# Reshaping a nanobody against a Rhabditida EGF-like domain-containing protein

The site on this EGF-like domain-containing protein from Rhabditida posed a problem of mixed chemistry. Its short strands displayed hydrophobic side chains among histidines, acidic residues and glycines, so a binder had to cover nonpolar surface without stranding polar groups away from water.

Target sequence: MGQRSSNTCTPEWQRLCRLENKKCHVDDEDVPQCGSCIEDHHPINGTCQPVQNGGNCADPAKNNCDVNAECIDVHPGHHFCTCKVGYIGDGMRCDGR

Starting nanobody (VHH) sequence: QVQLVESGGGLVQAGGSLRLSCTASGRTSDIAAMAWFRQAPGKEREFLATVDWANGNTYYMDSVKGRFTISRDKGKNTVYLQMDSLKPEDTAVYYCTAITVRRGVDYYWGQGTQVTVSS

The predicted pose of the binder on its target:
């Protein structure tokens, strides 16, 4: 049982994480943390910045991923496509199964 | 949700070789790719190489292509960077990163391992 009721992403935790453009999540120790970037942001130079600030995934001319794939910017100028959960393919084509 | 531990850094003579390892733990089933970066004193962090976790396809920056080899062992949740023909210019802290896909794309970083190449 422990601290399960106190180990959630309360509105205060969510607010603190949003100051860094991060989502709150509960880690494997049931402790709230500020983790990944909020939607439409990705890490650049150690901070979560709007996707408009760069990357192939934010550029329609360079993002060749299927609509059912996640586009992953490894660094400016190189990206991967990988099918979302529930789809099979190479990331540029993803079919449901 | 993913923790990364780099190892294998150290002091090596120019022309020598070193193999770095980075082992992932936690929610490793979500890993879509792993990559190596480095940062030399006074310089910006530099991308080196990446490997697609599912199919093993690799990509290298021209500055290290032919000298460095990225590889993975899915069973050990470990990515490697074999560095050959090392030069003093390769002196840097080397960082591992893991890129995960679950409800979106998340990035995790290790703490880095120092590589020092002496003449």

Numbering is sequential along each chain and follows no antibody scheme. In the starting model, the nanobody's CDR1 loop lay against target Phe80 and Thr82, while CDR2 and the framework covered Val74, His75 and His78. CDR3 reached target Ser36, Pro43, Glu70, Ile72 and Asp73.

All structures and binding outcomes here were computed, and none was measured. Each trial changed the parent, meaning the best design up to that point, and was compared with it.

## Trial 1: Arg103Thr

Arg103, in the binder's CDR3, had no stable contact with the target. With threonine in its place, predicted binding was essentially unchanged, and the parent was kept.

Thr103 only grazed target Glu70, although binder Gln1 and Phe37 picked up contacts with target Asp27 and Asn45, respectively. The long, charged arginine apparently contributed little.

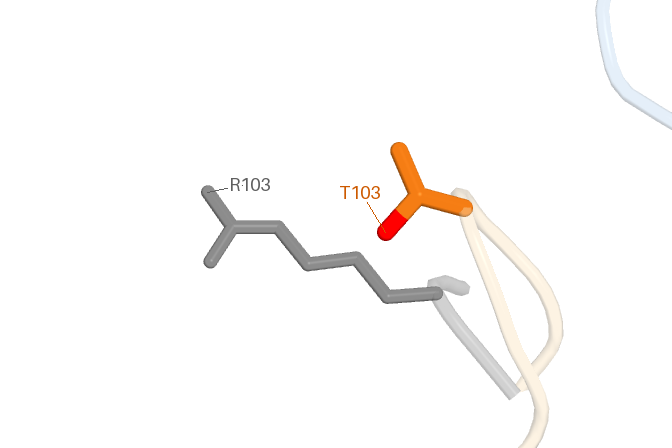
Arg103Thr is shown with the old side chain gray and the new one orange; target residues, blue in close-ups, are too distant to appear here. These views use one predicted model apiece and draw its polar contacts as dashes; a bond that most other predictions lack is treated as absent in the text.

## Trial 2: Ala33Val/Asp106Glu/Tyr107Gln

Binder Ala33 rested on target Phe80, and binder Asp106 hydrogen-bonded to target Ser36. The binder's Tyr107 lay against target Pro43 and hydrogen-bonded to the Asp73 backbone. Predicted binding improved, and the triple variant became the parent.

Val33 stayed on Phe80, Glu106 lay along target Gly35 and Ser36, and Gln107 met Pro43 and Gly46. Framework Phe37 and Trp109 gained target Asn45 and Gly46. Broader packing may have outweighed the lost hydrogen bonds, but no single change could be credited.

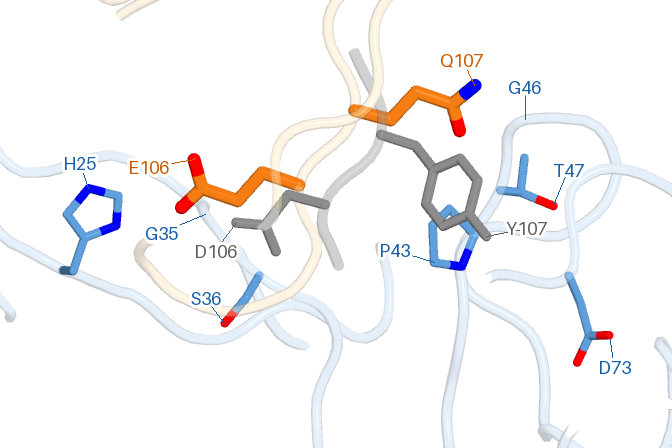
Tyr107Gln and Asp106Glu are shown near target Gly35, Ser36, Pro43, Gly46 and Asp73.

## Trial 3: Val33Met/Thr50Ser/Tyr59Leu

The parent's Val33 and Thr50 both touched target Phe80, and its Tyr59 touched target His78. Computed binding stayed about level, so these changes were not retained.

Met33 reached target Val74 as well as Phe80, Leu59 kept His78, and Ser50 had no lasting contact. Elsewhere, binder Asn55 gained a hydrogen bond to the target's Asp90 backbone, while contacts with target Glu70 and Gly46 lapsed. Gains and losses plausibly cancelled.

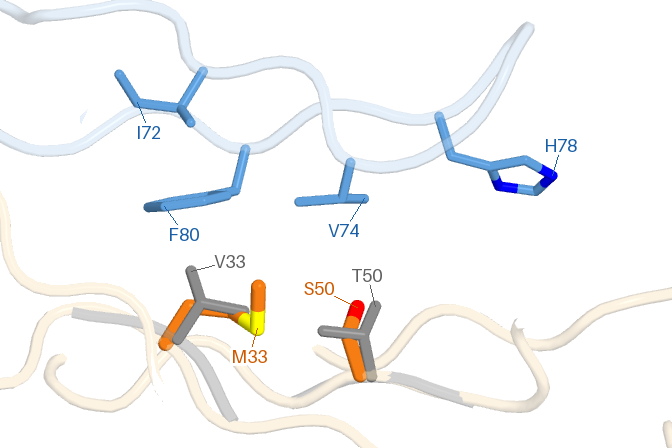
Val33Met and Thr50Ser appear with target Ile72, Val74, His78 and Phe80.

## Trial 4: Val101Ala

Val101 in CDR3 sat against target Glu70 and Thr82. Trimming it to alanine was predicted to diminish binding, and valine stayed.

The variant could not be placed reliably on the target. Alanine lacks valine's branches and was probably too short to fill the same space.

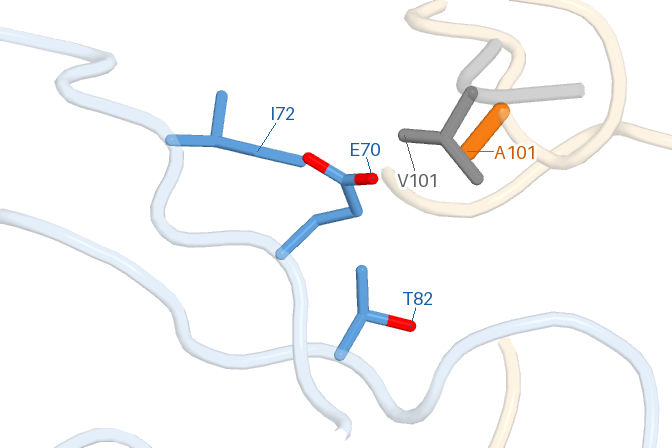
Val101Ala, laid onto the parent's pose, is shown with target Glu70, Ile72 and Thr82.

## Trial 5: Arg27Leu/Val33Thr/Val101Ile

Binder Arg27 formed a salt bridge with target Asp28, while binder Val33 touched Phe80 and Val101 touched Glu70 and Thr82. Computed binding went down, and the set was dropped.

The nanobody adopted a different pose, with Thr33 against target His78 and Phe80 and neither Leu27 nor Ile101 steadily engaged. Losing the charge pair or adding a hydroxyl beside Phe80 could have contributed, but the effects were not separable.

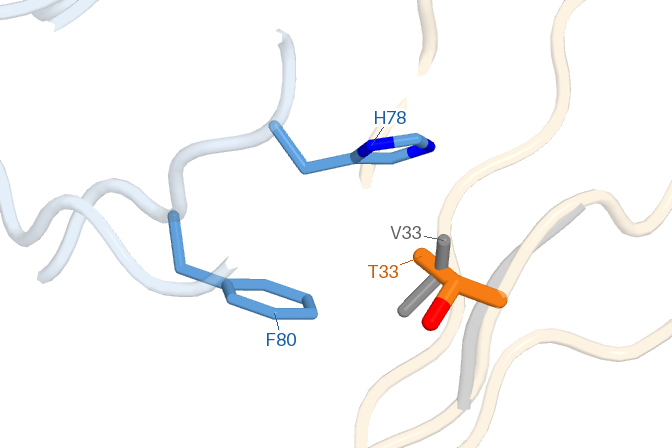
Val33Thr is shown by target His78 and Phe80, with the parent laid onto the new pose.

## Trial 6: Asp52Ser

Asp52 in CDR2 lay against the ring of target Phe80. Serine was predicted to boost binding greatly, and this variant became the parent.

Ser52 still touched Phe80; binder Ile99 gained target Pro43, and binder Gln107 lost Gly46. These small shifts hardly explained so large an effect. A likely reason was that stripping water from a carboxylate beside a nonpolar ring is costly, whereas a small neutral side chain pays much less.

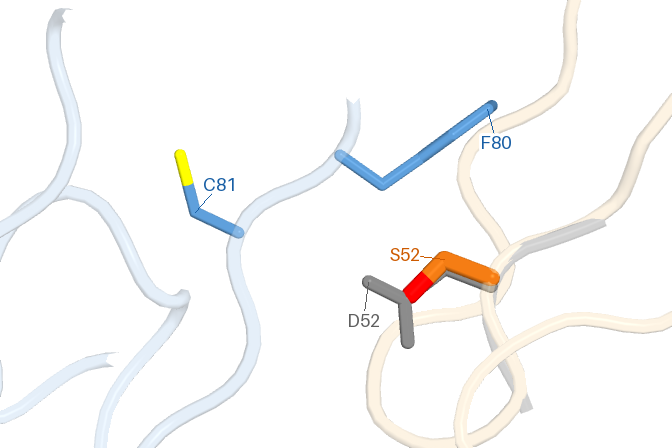
Asp52Ser is shown beside target Phe80 and Cys81.

## Trial 7: Ser52Tyr

The binder's new Ser52, next to target Phe80, was exchanged for tyrosine. Predicted binding was sharply reduced, so serine remained.

No dependable pose emerged. Aromatic rings often pair well, but this position probably had too little room for one.

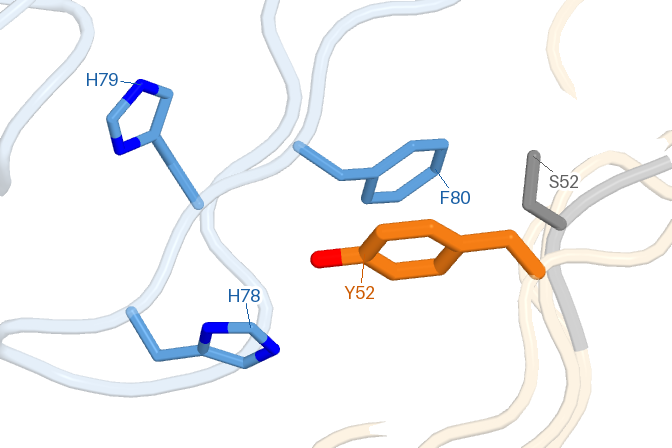
Ser52Tyr appears with target His78, His79 and Phe80.

## Trial 8: Arg27Leu

Arg27 in CDR1, the salt-bridge partner of target Asp28, was now replaced by leucine alone. The change was expected to reduce affinity substantially and was not kept.

The binding geometry became uncertain. Leucine cannot pair with a carboxylate, so this isolated change suggested that the charge interaction helped to position the parent.

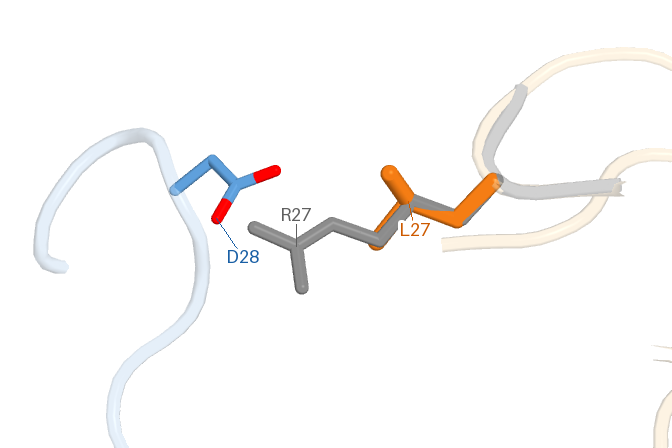
Arg27Leu, laid onto the parent's pose, is shown with target Asp28.

## Trial 9: Thr50Asn

Thr50 in CDR2 also bordered target Phe80. With asparagine there, computed binding went down steeply, and the parent stood.

The model gave no trustworthy contacts. Since serine had been tolerated alongside other changes in trial 3, the trouble may have been fitting a larger, more polar amide against the ring.

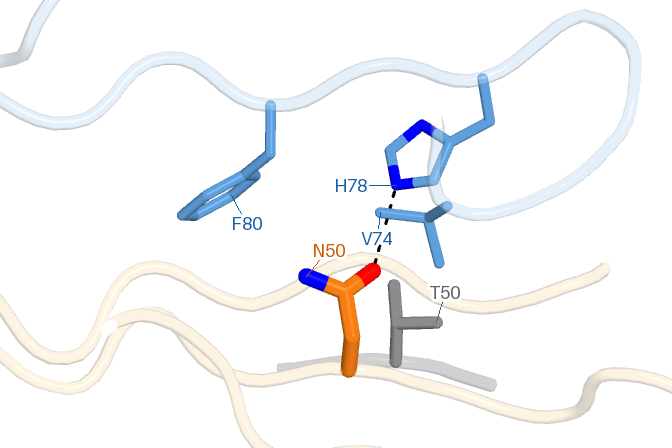
Thr50Asn is shown among target Val74, His78 and Phe80.

## Trial 10: Ser52Glu/Val101Thr/Val105Pro

In this parent, Ser52 touched target Phe80 and Val101 touched target Ile72. Binder Val105 lay on target His42 and Pro43, and its backbone hydrogen-bonded to that of Cys37. Predicted binding fell far below the parent's, and the changes were discarded.

Without a reliable pose, each change remained a suspect. Glutamate restored a charge near Phe80, threonine added polarity near Ile72, and proline removed a backbone NH that the Cys37 bond may have needed.

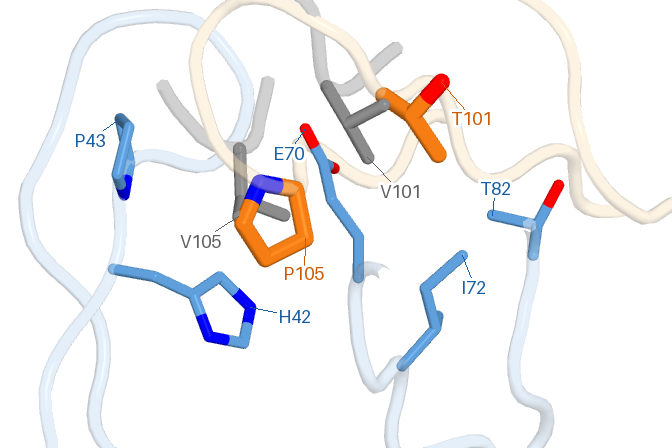
Val105Pro and Val101Thr appear with target His42, Pro43, Glu70, Ile72 and Thr82.

## Trial 11: Val33Pro

Val33 was CDR1's contact with target Phe80. Proline there was predicted to diminish binding severely, and valine was retained.

The complex could not be modelled with confidence. Proline is nonpolar and close to valine in size, so its constrained backbone and missing NH were the likelier causes.

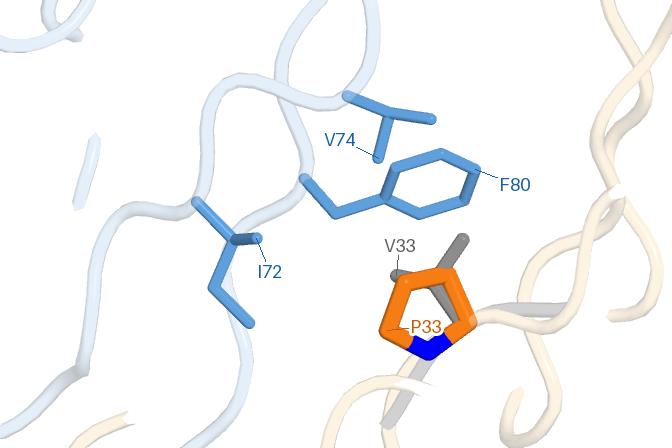
Val33Pro is shown near target Ile72, Val74 and Phe80.

## Trial 12: Val33Phe/Thr50Trp/Arg102Ala

Binder Val33 and Thr50 shared target Phe80, while binder Arg102 leaned on target Val85. Together, the replacements were expected to reduce affinity greatly, and none was adopted.

No convincing arrangement was found. Two bulky aromatics may have overcrowded the space around Phe80, although the lost arginine could also have mattered.

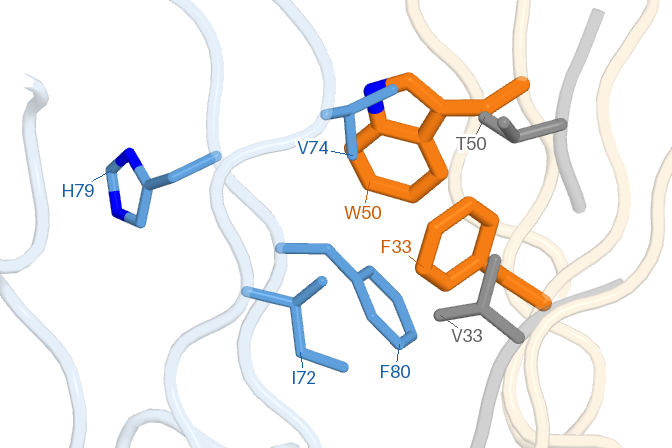
Val33Phe and Thr50Trp are shown with target Ile72, Val74, His79 and Phe80.

## Trial 13: Arg103Lys/Gly104Ser/Glu106Trp

In CDR3, Arg103 and Gly104 only brushed target Ser36, while Glu106 rested on Gly35 and Ser36. Computed binding dropped markedly, leaving the parent in place.

The nanobody sat differently, with Lys103 skimming target Ile72. Binder Ser104 hydrogen-bonded to target Asn53 and the Asp73 backbone, and binder Trp106 bonded to Asn53 and touched Val74. Tryptophan's bulk or the loss of glycine's flexibility may have disfavored the earlier fit. New hydrogen bonds alone were no sign of a better design.

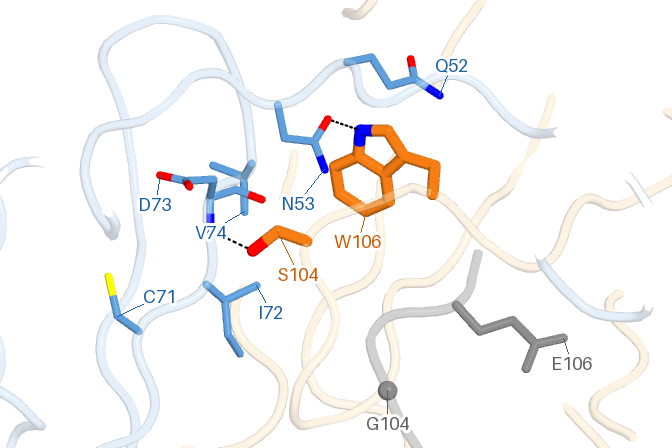
Glu106Trp and Gly104Ser appear near target Asn53, Ile72, Asp73 and Val74, with the parent laid onto the new pose.

## Trial 14: Ser52Glu/Val101Thr/Gln107Tyr

Binder Ser52, Val101 and Gln107 contacted target Phe80, Ile72 and Pro43, respectively. Predicted binding was greatly reduced, and the variant was set aside.

In a shifted pose, Tyr107 met target His42 and regained its bond to the Asp73 backbone, while Thr101 touched Glu70, Ile72 and Thr82. Other contacts were traded, with binder Ala32 and Phe37 losing their partners. Glu52 lay against Phe80, consistent with a penalty for negative charge there, though this trial did not isolate it.

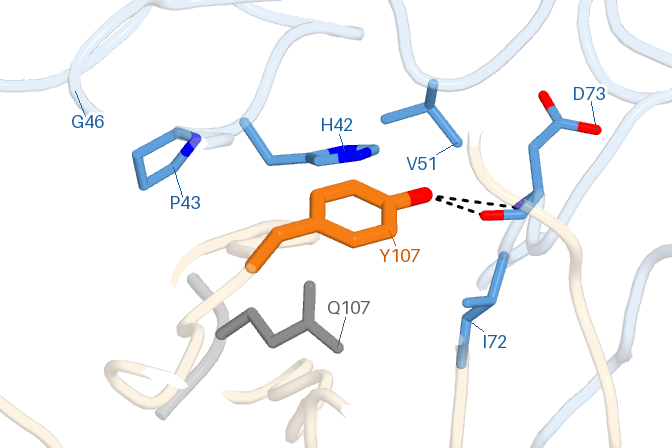
Gln107Tyr is shown with target His42, Pro43, Gly46 and Asp73.

## Trial 15: Val105Leu

Binder Val105 covered target His42 and Pro43 and shared a main-chain hydrogen bond with Cys37. Leucine was expected to enhance affinity and was carried into the parent.

Leu105 preserved those interactions and also reached target Ile72. Binder Gln107 recovered target Gly46, while binder Gln1 and Ile99 lost Asp27 and Val74. The extra carbon probably helped by bridging neighboring nonpolar surfaces without disturbing the backbone.

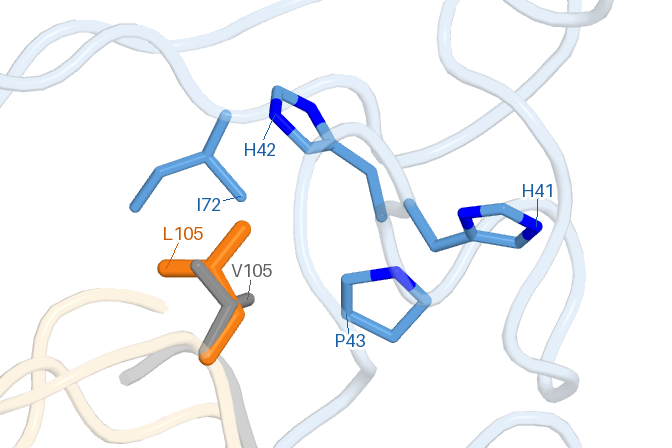
Val105Leu is shown beside target His41, His42, Pro43 and Ile72.

## Trial 16: Tyr59Trp/Val101Ile/Tyr108Lys

Binder Tyr59 lay against target His75 and His78, and binder Val101 against Glu70 and Ile72; Tyr108 had no regular target partner. Predicted binding was about the same, so the parent was kept.

Trp59 and Ile101 held the same partners, and Lys108 remained unengaged. Framework Phe47 gained target Asn45 as Trp109 lost Gly46. The larger side chains seemed to fit without adding anything useful.

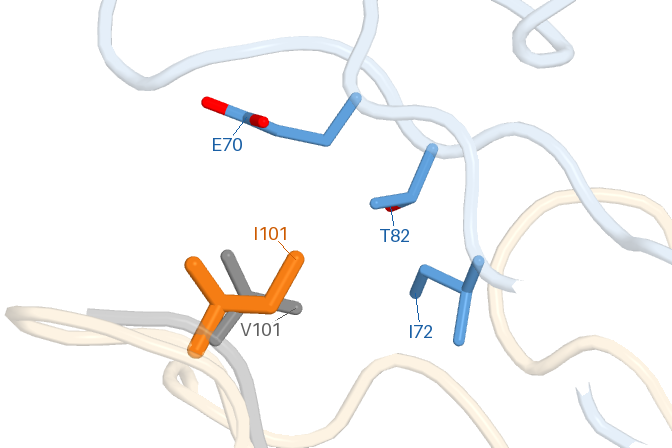
Val101Ile appears with target Glu70, Ile72 and Thr82.

## The resulting design: Ala33Val/Asp52Ser/Val105Leu/Asp106Glu/Tyr107Gln

The best design came from trial 15 and included the changes from trials 2 and 6. Its predicted binding was greatly improved over the start, and its interface was modelled with confidence.

Final sequence: QVQLVESGGGLVQAGGSLRLSCTASGRTSDIAVMAWFRQAPGKEREFLATVSWANGNTYYMDSVKGRFTISRDKGKNTVYLQMDSLKPEDTAVYYCTAITVRRGLEQYWGQGTQVTVSS

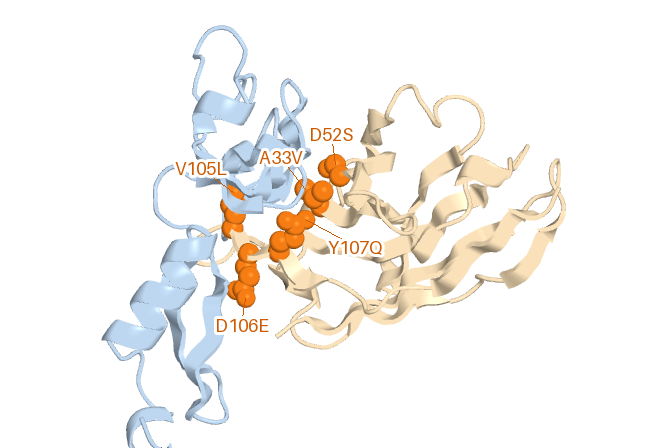
The final complex is shown with the target pale blue, the binder pale orange and the side chains that differ from the start as orange spheres.

## What this target wants from a binder

Around target Phe80, the predictions favored compact, uncharged binder residues: Val33, Thr50 and especially Ser52. Across target Pro43 and Ile72, they favored aliphatic CDR3 residues, with Ile99, valine or isoleucine at 101, and a Leu105 that kept its backbone bond to target Cys37.

Binder Glu106 and Gln107 suited the surface near target Ser36 and Gly46, although their benefit was seen only together with Val33. Position 59 accepted several sizeable side chains against target His78 in combined changes. Keeping binder Arg27 was also favored, even though its salt bridge was not among the final model's contacts.

The predictions argued against acidic or bulky residues at 52, asparagine at 50, proline at 33 and alanine at 101. Evidence against aromatics at 33 and 50, proline at 105 and tryptophan at 106 was less direct, since each came with other changes.